The binder covers a patch of HypA, an archaeal nickel metallochaperone, where helices meet a run of loops and strands. The helical side offers two acidic residues among small hydrophobic and polar ones, and the other side mixes basic side chains with a proline and an isoleucine.

Target sequence: MAYRVPTDEILVASIAAAIRDMEMIGSQRQFTDLVRDELHHIDPKYGITEERVRRVAINAGLVRVDVKTRDTGEILDITMCPVCSSRLKQIRGETIYRKVATIAKECPICSFSMRATRLVPVRYTFYNAYPRRPISKRDEQRTL

Starting nanobody, numbered sequentially like the target: EVQLVESGGGLVQAGGSLRLSCVASGITLRLFATAWYRQPPGNERDWVATIRAENLKYADSVKGRFTVSRDNAKNTLYLQMNSLEPEDTATYYCWDSFHQIWGQGTLVTVSS

Computed backbone of the complex, before any changes:
């Protein structure tokens, strides 16, 4: 059966709803499943990928991400962030020949960084950028 | 169709100011991260600044001189550039990192 693709606005709202009462989510699968459940309250035909949930959540500022990586040993030559697909910024330093050279690359969106060799993400942990649990005086007193 | 159009570049003396605009269509700027990059003559594009929701970040070379802002009603990103230096001479690009779309760029030339 063909899946319906949510708009960016629907997806941003659904991600915010999925994480509203959570501080952290320890895997992409869990995160995507929670978001899919929210989307299915709107339309059970909605489909979503782990990559799109990750990219949208990071780019919209709904989460901060901690990334476990594997070092490939390959010389760093990529221009796009492997975590959120944003363009990497170059970190420059002066060489012994008084020329400026790129010594590292860093993502200006999610802060993922690499120095000499290309790193590959292998595990993500997502942290809610705006934890919802405000404590009101009424809430504090009701349980007593 | 997603499109970004920069404007506001020109020739300015050192110490002067310019305000660049980036008008977006086909995307909603308030939802995602958007950035300014610049390409000095003969060099690679360098990151200048990013706006994401409430969070603003700047390259060290422009902190205190450049300010990013967004007008959500006009779907427009701005770069206010003050205290311009000859080293700021570059083509300035608006970048939508989520859709991986560049504008055509606007040239800023700072004379000494």
């Amino acid at each position: 059966m063909a899946y319906r693709v949510p708009t960016d606005e629907i997806l941003v709202a659904s991600i915010a709803a999925a994480i509203r009462d959570m501080e952290m989510i320890g895997s992409q699968r869990q995160f995507t499943d929670l978001v899919r459940d929210e989307l299915h309250h709107i339309d059970p035909k909605y489909g979503i990928t782990e990559e799109r949930v990750r990219r949208v959540a990071i780019n919209a500022g709904l989460v901060r991400v901690d990334v476990k990586t594997r070092d490939t040993g390959e010389i760093l030559d990529i221009t796009m962030c492997p975590v959120c697909s944003s363009r990497l910024k170059q970190i420059r330093g002066e060489t012994i020949y008084r020329k400026v050279a790129t010594i590292a690359k860093e993502c200006p969106i999610c802060s993922f960084s690499m120095r000499a060799t290309r790193l590959v993400p292998v595990r993500y942990t997502f942290y809610n950028a705006y934890p919802r649990r405000p404590i009101s005086k009424r809430d504090e007193q009701r349980t007593l | 169709e997603v499109q970004l159009v920069e404007s506001g570049g020109g020739l300015v003396q050192a110490g002067g100011s310019l305000r660049l605009s980036c008008v977006a269509s086909g995307i909603t700027l308030r939802l995602f991260a958007t950035a300014w990059y610049r390409q000095p003559p003969g060099n690679e594009r360098d990151w200048v600044a990013t706006i994401r929701a409430e969070n603003l970040k700047y390259a060290d070379s422009v902190k205190g001189r450049f300010t990013v802002s967004r007008d959500n009603a006009k779907n427009t990103l701005y770069l206010q550039m003050n205290s311009l230096e000859p080293e700021d001479t570059a083509t300035y690009y608006c970048w939508d990192s989520f859709h991986q779309i560049w504008g055509q760029g606007t040239l800023v030339t700072v004379s000494s």

All structures and effects here come from a predictive model, and real binding may differ.

At the outset, the binder's Phe32 in CDR1 and Phe98 in CDR3 rest on the target's helices, around Val12 and Val56. Arg52 in CDR2 reaches the target's backbone at Ile58 and Ile109, while framework residues meet the target from Arg87 to Arg92.

The predicted affinity with p.Leu31Phe/p.Arg52Leu trails that of the starting design. The binder's Leu31 originally lies against the target's Glu9, and Arg52 hydrogen-bonds to the backbone of Ile58 and Ile109. Leucine cannot supply those bonds, but the variant has no reliable placement, and either change could be responsible.

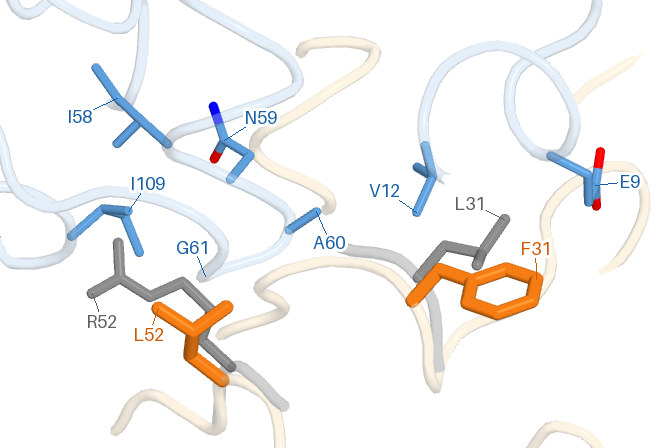
The p.Leu31Phe/p.Arg52Leu changes near target Glu9, Ile58 and Ile109, with old side chains gray, new ones orange and target residues blue. These views use one predicted model apiece and draw its polar contacts as dashes; the text goes by what most predictions agree on, which may be fewer bonds.

When p.Ser97Glu/p.Phe98Met is applied to the starting design, contact with the target should weaken. In CDR3, Ser97 hydrogen-bonds to the target's Asn59, and Phe98 sits against Arg55, Val56 and Asn59. A long, charged glutamate may not fit where serine does, and methionine is more flexible than a ring, but the model cannot dock this variant convincingly enough to tell.

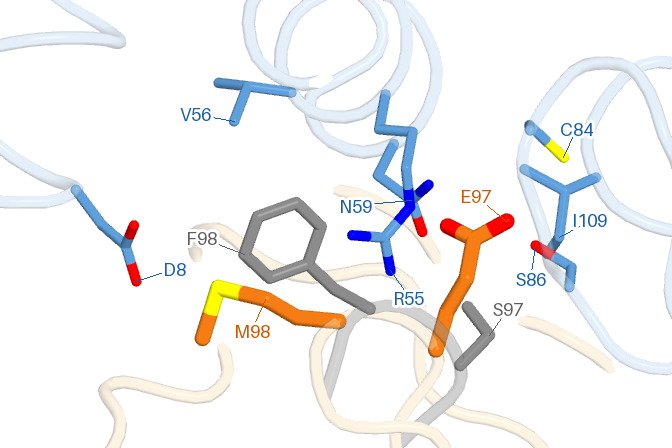
The p.Ser97Glu/p.Phe98Met variant laid onto the earlier pose, near target Arg55, Val56, Asn59 and Ser86.

Once p.Phe98Leu is introduced, the nanobody is predicted to bind much more tightly, and it becomes the best design so far. Leucine keeps the ring's contacts and the backbone hydrogen bond to the target's Arg55, and it also touches Asp8. Next door, the binder's His99 gains a hydrogen bond to Asp8, although Ala33 loses its backbone bond to the target's Asn59. The smaller, branched side chain probably lets CDR3 settle better against the helices.

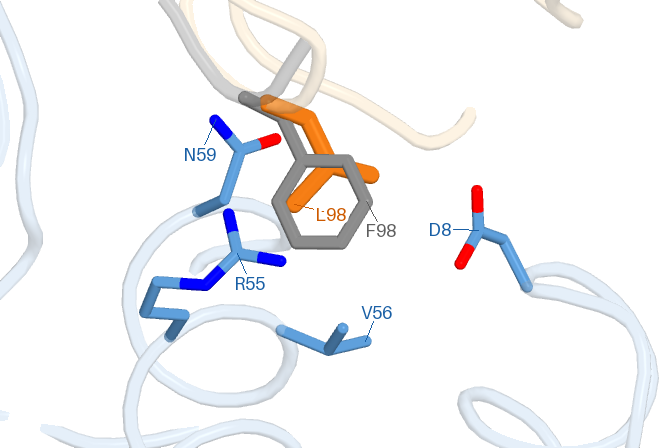
The p.Phe98Leu change beside target Asp8, Arg55, Val56 and Asn59.

Modelled binding with p.Arg52Ser/p.Leu98Val worsens sharply relative to the Leu98 design, and no dependable pose emerges. Both binder side chains are shortened. Serine probably cannot span the gap to the target's Ile58 and Ile109, and valine may fall short of the surface that leucine covers.

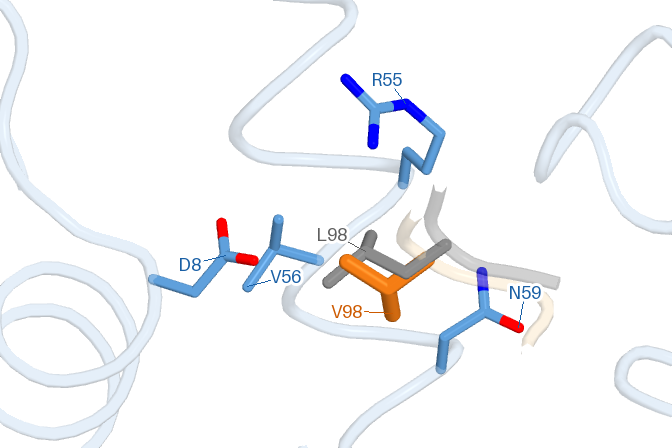
The p.Leu98Val change near target Asp8, Arg55, Val56 and Asn59.

The prediction for p.Arg52Val/p.Leu98Asp suggests far poorer binding, again without a trustworthy pose. Valine has no donor to replace the arginine's hydrogen bonds. Aspartate would bring a negative charge close to the target's Val56 and Asp8, which the nearby Arg55 may not offset.

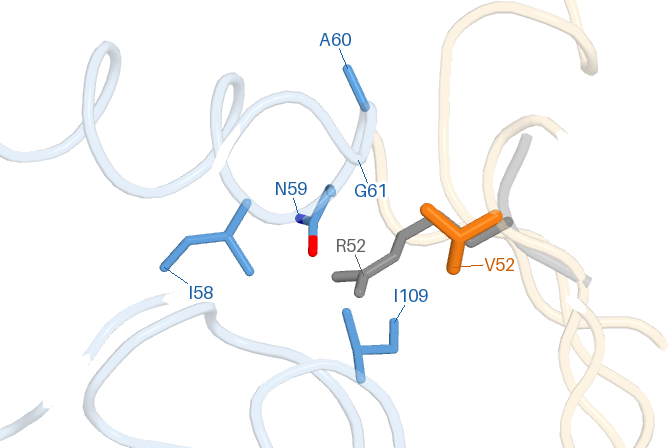
The p.Arg52Val change near target Ile58, Asn59, Ala60, Gly61 and Ile109.

The expected affinity with p.Phe32Val falls far below that of the best design so far. The binder's Phe32 covers the target's Asp8, Val12 and Ala60, and this single change leaves the complex without a well-defined arrangement. Valine is hydrophobic too, so the size and flat shape of the ring seem to matter.

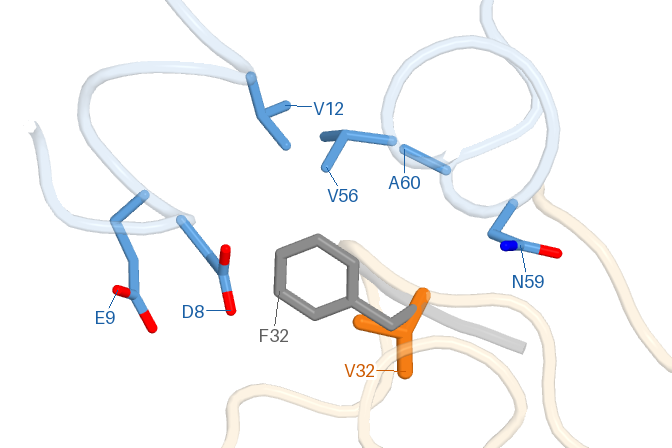
The p.Phe32Val change near target Asp8, Val12, Val56 and Ala60.

When p.Ser97Ala/p.Gln100Asn is applied, contact with the target should strengthen, and both changes are carried forward. Alanine gives up the serine's hydrogen bond to the target's Asn59 and leans on Ile109, a natural partner for a methyl group. Asn100 loses the glutamine's bond to the backbone of Ser85 and only grazes Met80 and Arg87. Elsewhere in the binder, Thr50 gains a hydrogen bond to the backbone of the target's Pro108, and Tyr37 lets go of Arg87. Better overall seating may explain the gain, which cannot be assigned to either change.

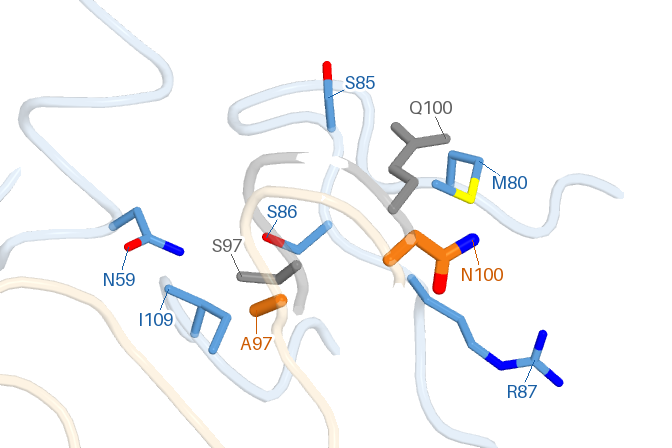
The p.Ser97Ala/p.Gln100Asn changes near target Asn59, Met80, Ser85, Arg87 and Ile109.

Once p.Thr50Gly is introduced, the design becomes a much weaker binder in the model. Glycine loses the CDR2 threonine's bond to the target's Pro108 and makes no consistent contact, and the framework's Glu44 loses its salt bridge to the target's Arg92. Removing the side chain may leave a gap or loosen the strand that carries it.

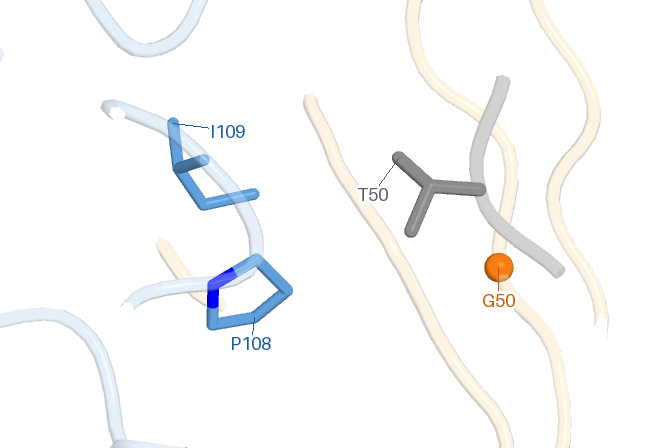
The p.Thr50Gly change beside target Pro108 and Ile109.

Predicted binding with p.Thr50Val/p.Asn100Asp improves, making this the best design so far. Aspartate turns the asparagine's glancing contact into packing and a salt bridge with the target's Arg87, a plausible source of the gain, though the two changes are not separated. Valine keeps threonine's branched shape but only brushes the target's Pro108 and Ile109, so position 50 seems to need bulk more than a hydroxyl. The binder's Thr28 also picks up a hydrogen bond to the target's Glu9.

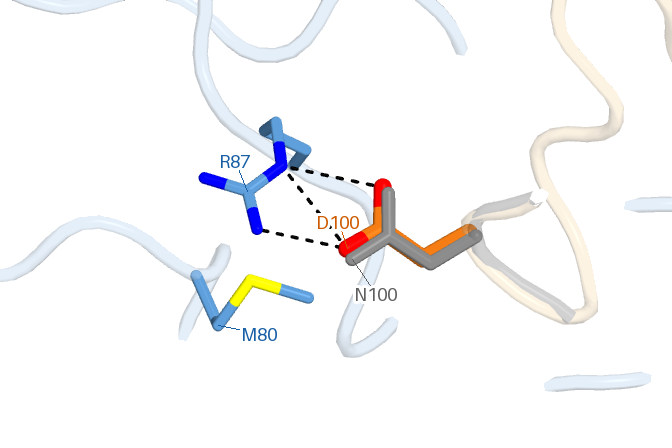
The p.Asn100Asp change beside target Met80 and Arg87.

The model suggests much poorer binding for p.Phe32Lys/p.Asp100Gly and finds no convincing placement. Glycine cannot form the salt bridge to the target's Arg87. Lysine might seem to suit Asp8 and Glu9, but it removes the ring that lies over those target residues and Val12. Either loss could account for the drop.

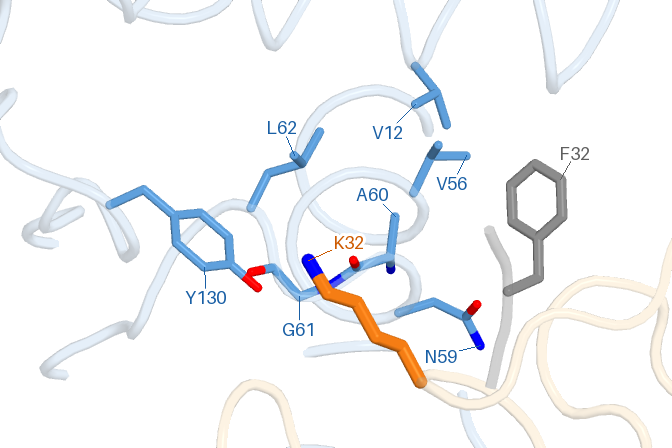
The p.Phe32Lys variant laid onto the earlier pose, near target Val12, Val56, Asn59 and Ala60.

The computed affinity with p.Arg52Pro is far below that of the best design so far. The arginine's bonds to the target's Ile58 and Ile109 disappear, along with its packing on Asn59, Ala60 and Gly61, and the binder shifts on the surface. Proline has neither the reach nor the donors, and it may also distort CDR2.

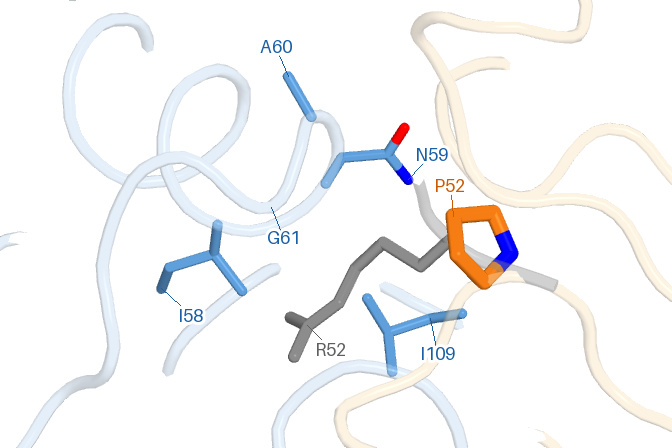
The p.Arg52Pro change near target Ile58, Asn59, Ala60, Gly61 and Ile109.

When p.Leu98His/p.Asp100Ile is applied, contact with the target should weaken greatly. Histidine puts a polar ring where leucine fits against the target's Val56, and isoleucine removes the charge facing Arg87. Both are plausible costs, but the pose is too uncertain to show which matters.

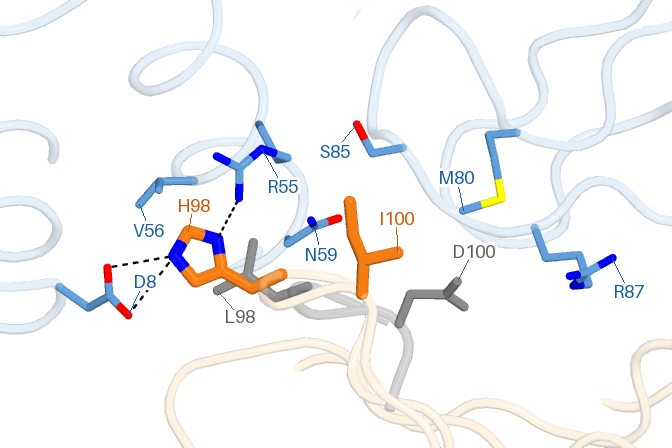
The p.Leu98His/p.Asp100Ile changes near target Asp8, Arg55, Val56 and Arg87.

Once p.Leu31Phe/p.Leu98Ala is introduced, the nanobody is expected to bind far more weakly. Phe31 packs against the target's Glu9 and Val12, which Leu31 only skims, and the binder's Ala33 regains its backbone bond to Asn59. Ala98, however, loses the target's Asp8 and Val56 and hardly reaches Arg55 and Asn59. That vacated space is the likelier cause, although Phe31 is never tested alone.

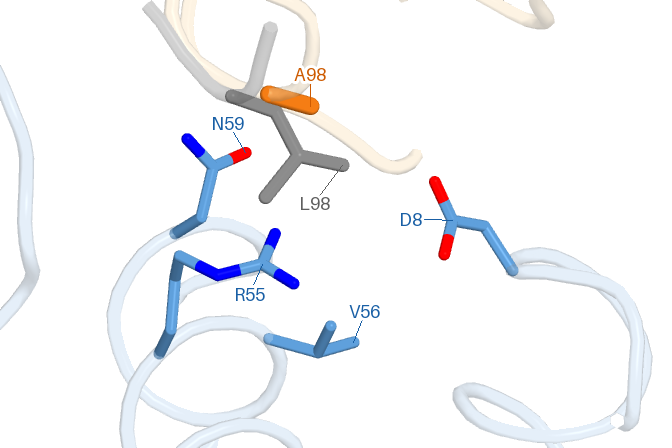
The p.Leu98Ala change near target Asp8, Arg55, Val56 and Asn59.

Computed binding with p.Phe32Tyr/p.Arg52Ser worsens markedly. Tyrosine keeps the contact with the target's Asp8 but loses Glu9 and Val12, perhaps because its hydroxyl is hard to accommodate. Ser52 holds none of the arginine's contacts, so the tyrosine's share of the loss is unclear.

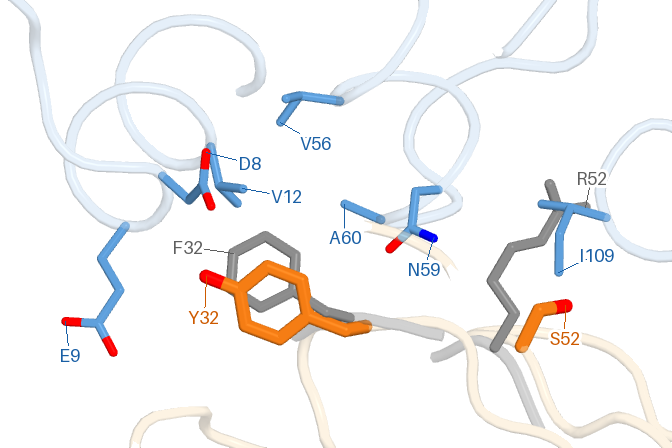
The p.Phe32Tyr/p.Arg52Ser changes near target Asp8, Glu9, Val12, Asn59 and Ile109.

The prediction for p.Arg52Lys suggests essentially unchanged binding, and arginine is retained. Lysine still packs against the target's Asn59 and Gly61 and bonds to the backbone of Ile109, though the bond to Ile58 is gone. Set beside the shorter, uncharged replacements, this implies that a long side chain ending in a positive donor is what counts.

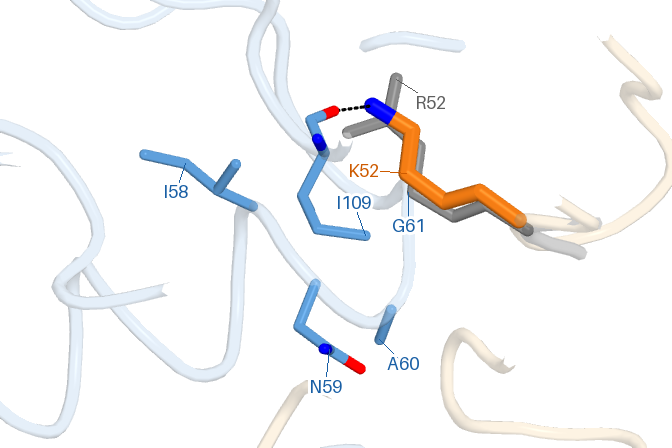
The p.Arg52Lys change near target Ile58, Asn59, Gly61 and Ile109.

The best design overall carries p.Thr50Val/p.Ser97Ala/p.Phe98Leu/p.Gln100Asp. It is predicted to bind far better than the starting nanobody, through a confidently modelled interface.

Final sequence: EVQLVESGGGLVQAGGSLRLSCVASGITLRLFATAWYRQPPGNERDWVAVIRAENLKYADSVKGRFTVSRDNAKNTLYLQMNSLEPEDTATYYCWDALHDIWGQGTLVTVSS

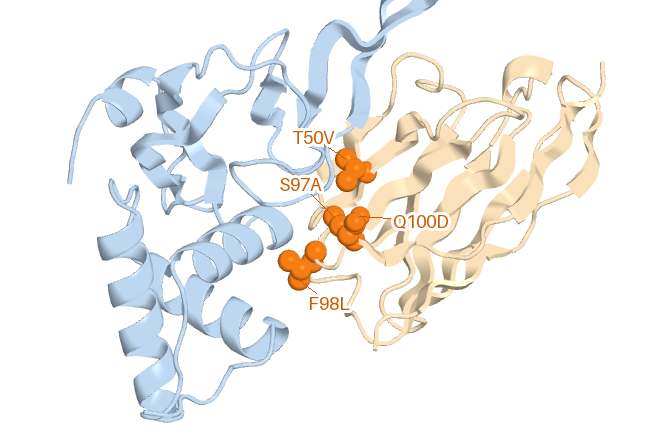
The final complex, with the target pale blue, the binder pale orange and side chains that differ from the start as orange spheres.

On the target's helices, the predictions favor two well-fitted hydrophobic side chains: phenylalanine at binder position 32, over Asp8, Glu9 and Val12, and leucine at 98, against Asp8, Arg55, Val56 and Asn59. They also favor arginine or lysine at 52 to reach the target's backbone at Ile109. With support only from paired changes, they prefer alanine at 97 against Ile109, aspartate at 100 opposite Arg87, and valine at 50, where threonine also serves. Around this core, the binder's Thr28, His99 and Glu44 pair with the target's Glu9, Asp8 and Arg92, though none is varied.

The clearest things to avoid, each predicted to be costly alone, are valine at 32, glycine at 50 and proline at 52. Short, uncharged residues at 52, polar replacements at 32, and small or polar ones at 98 also look unfavorable, though they appear only alongside other changes.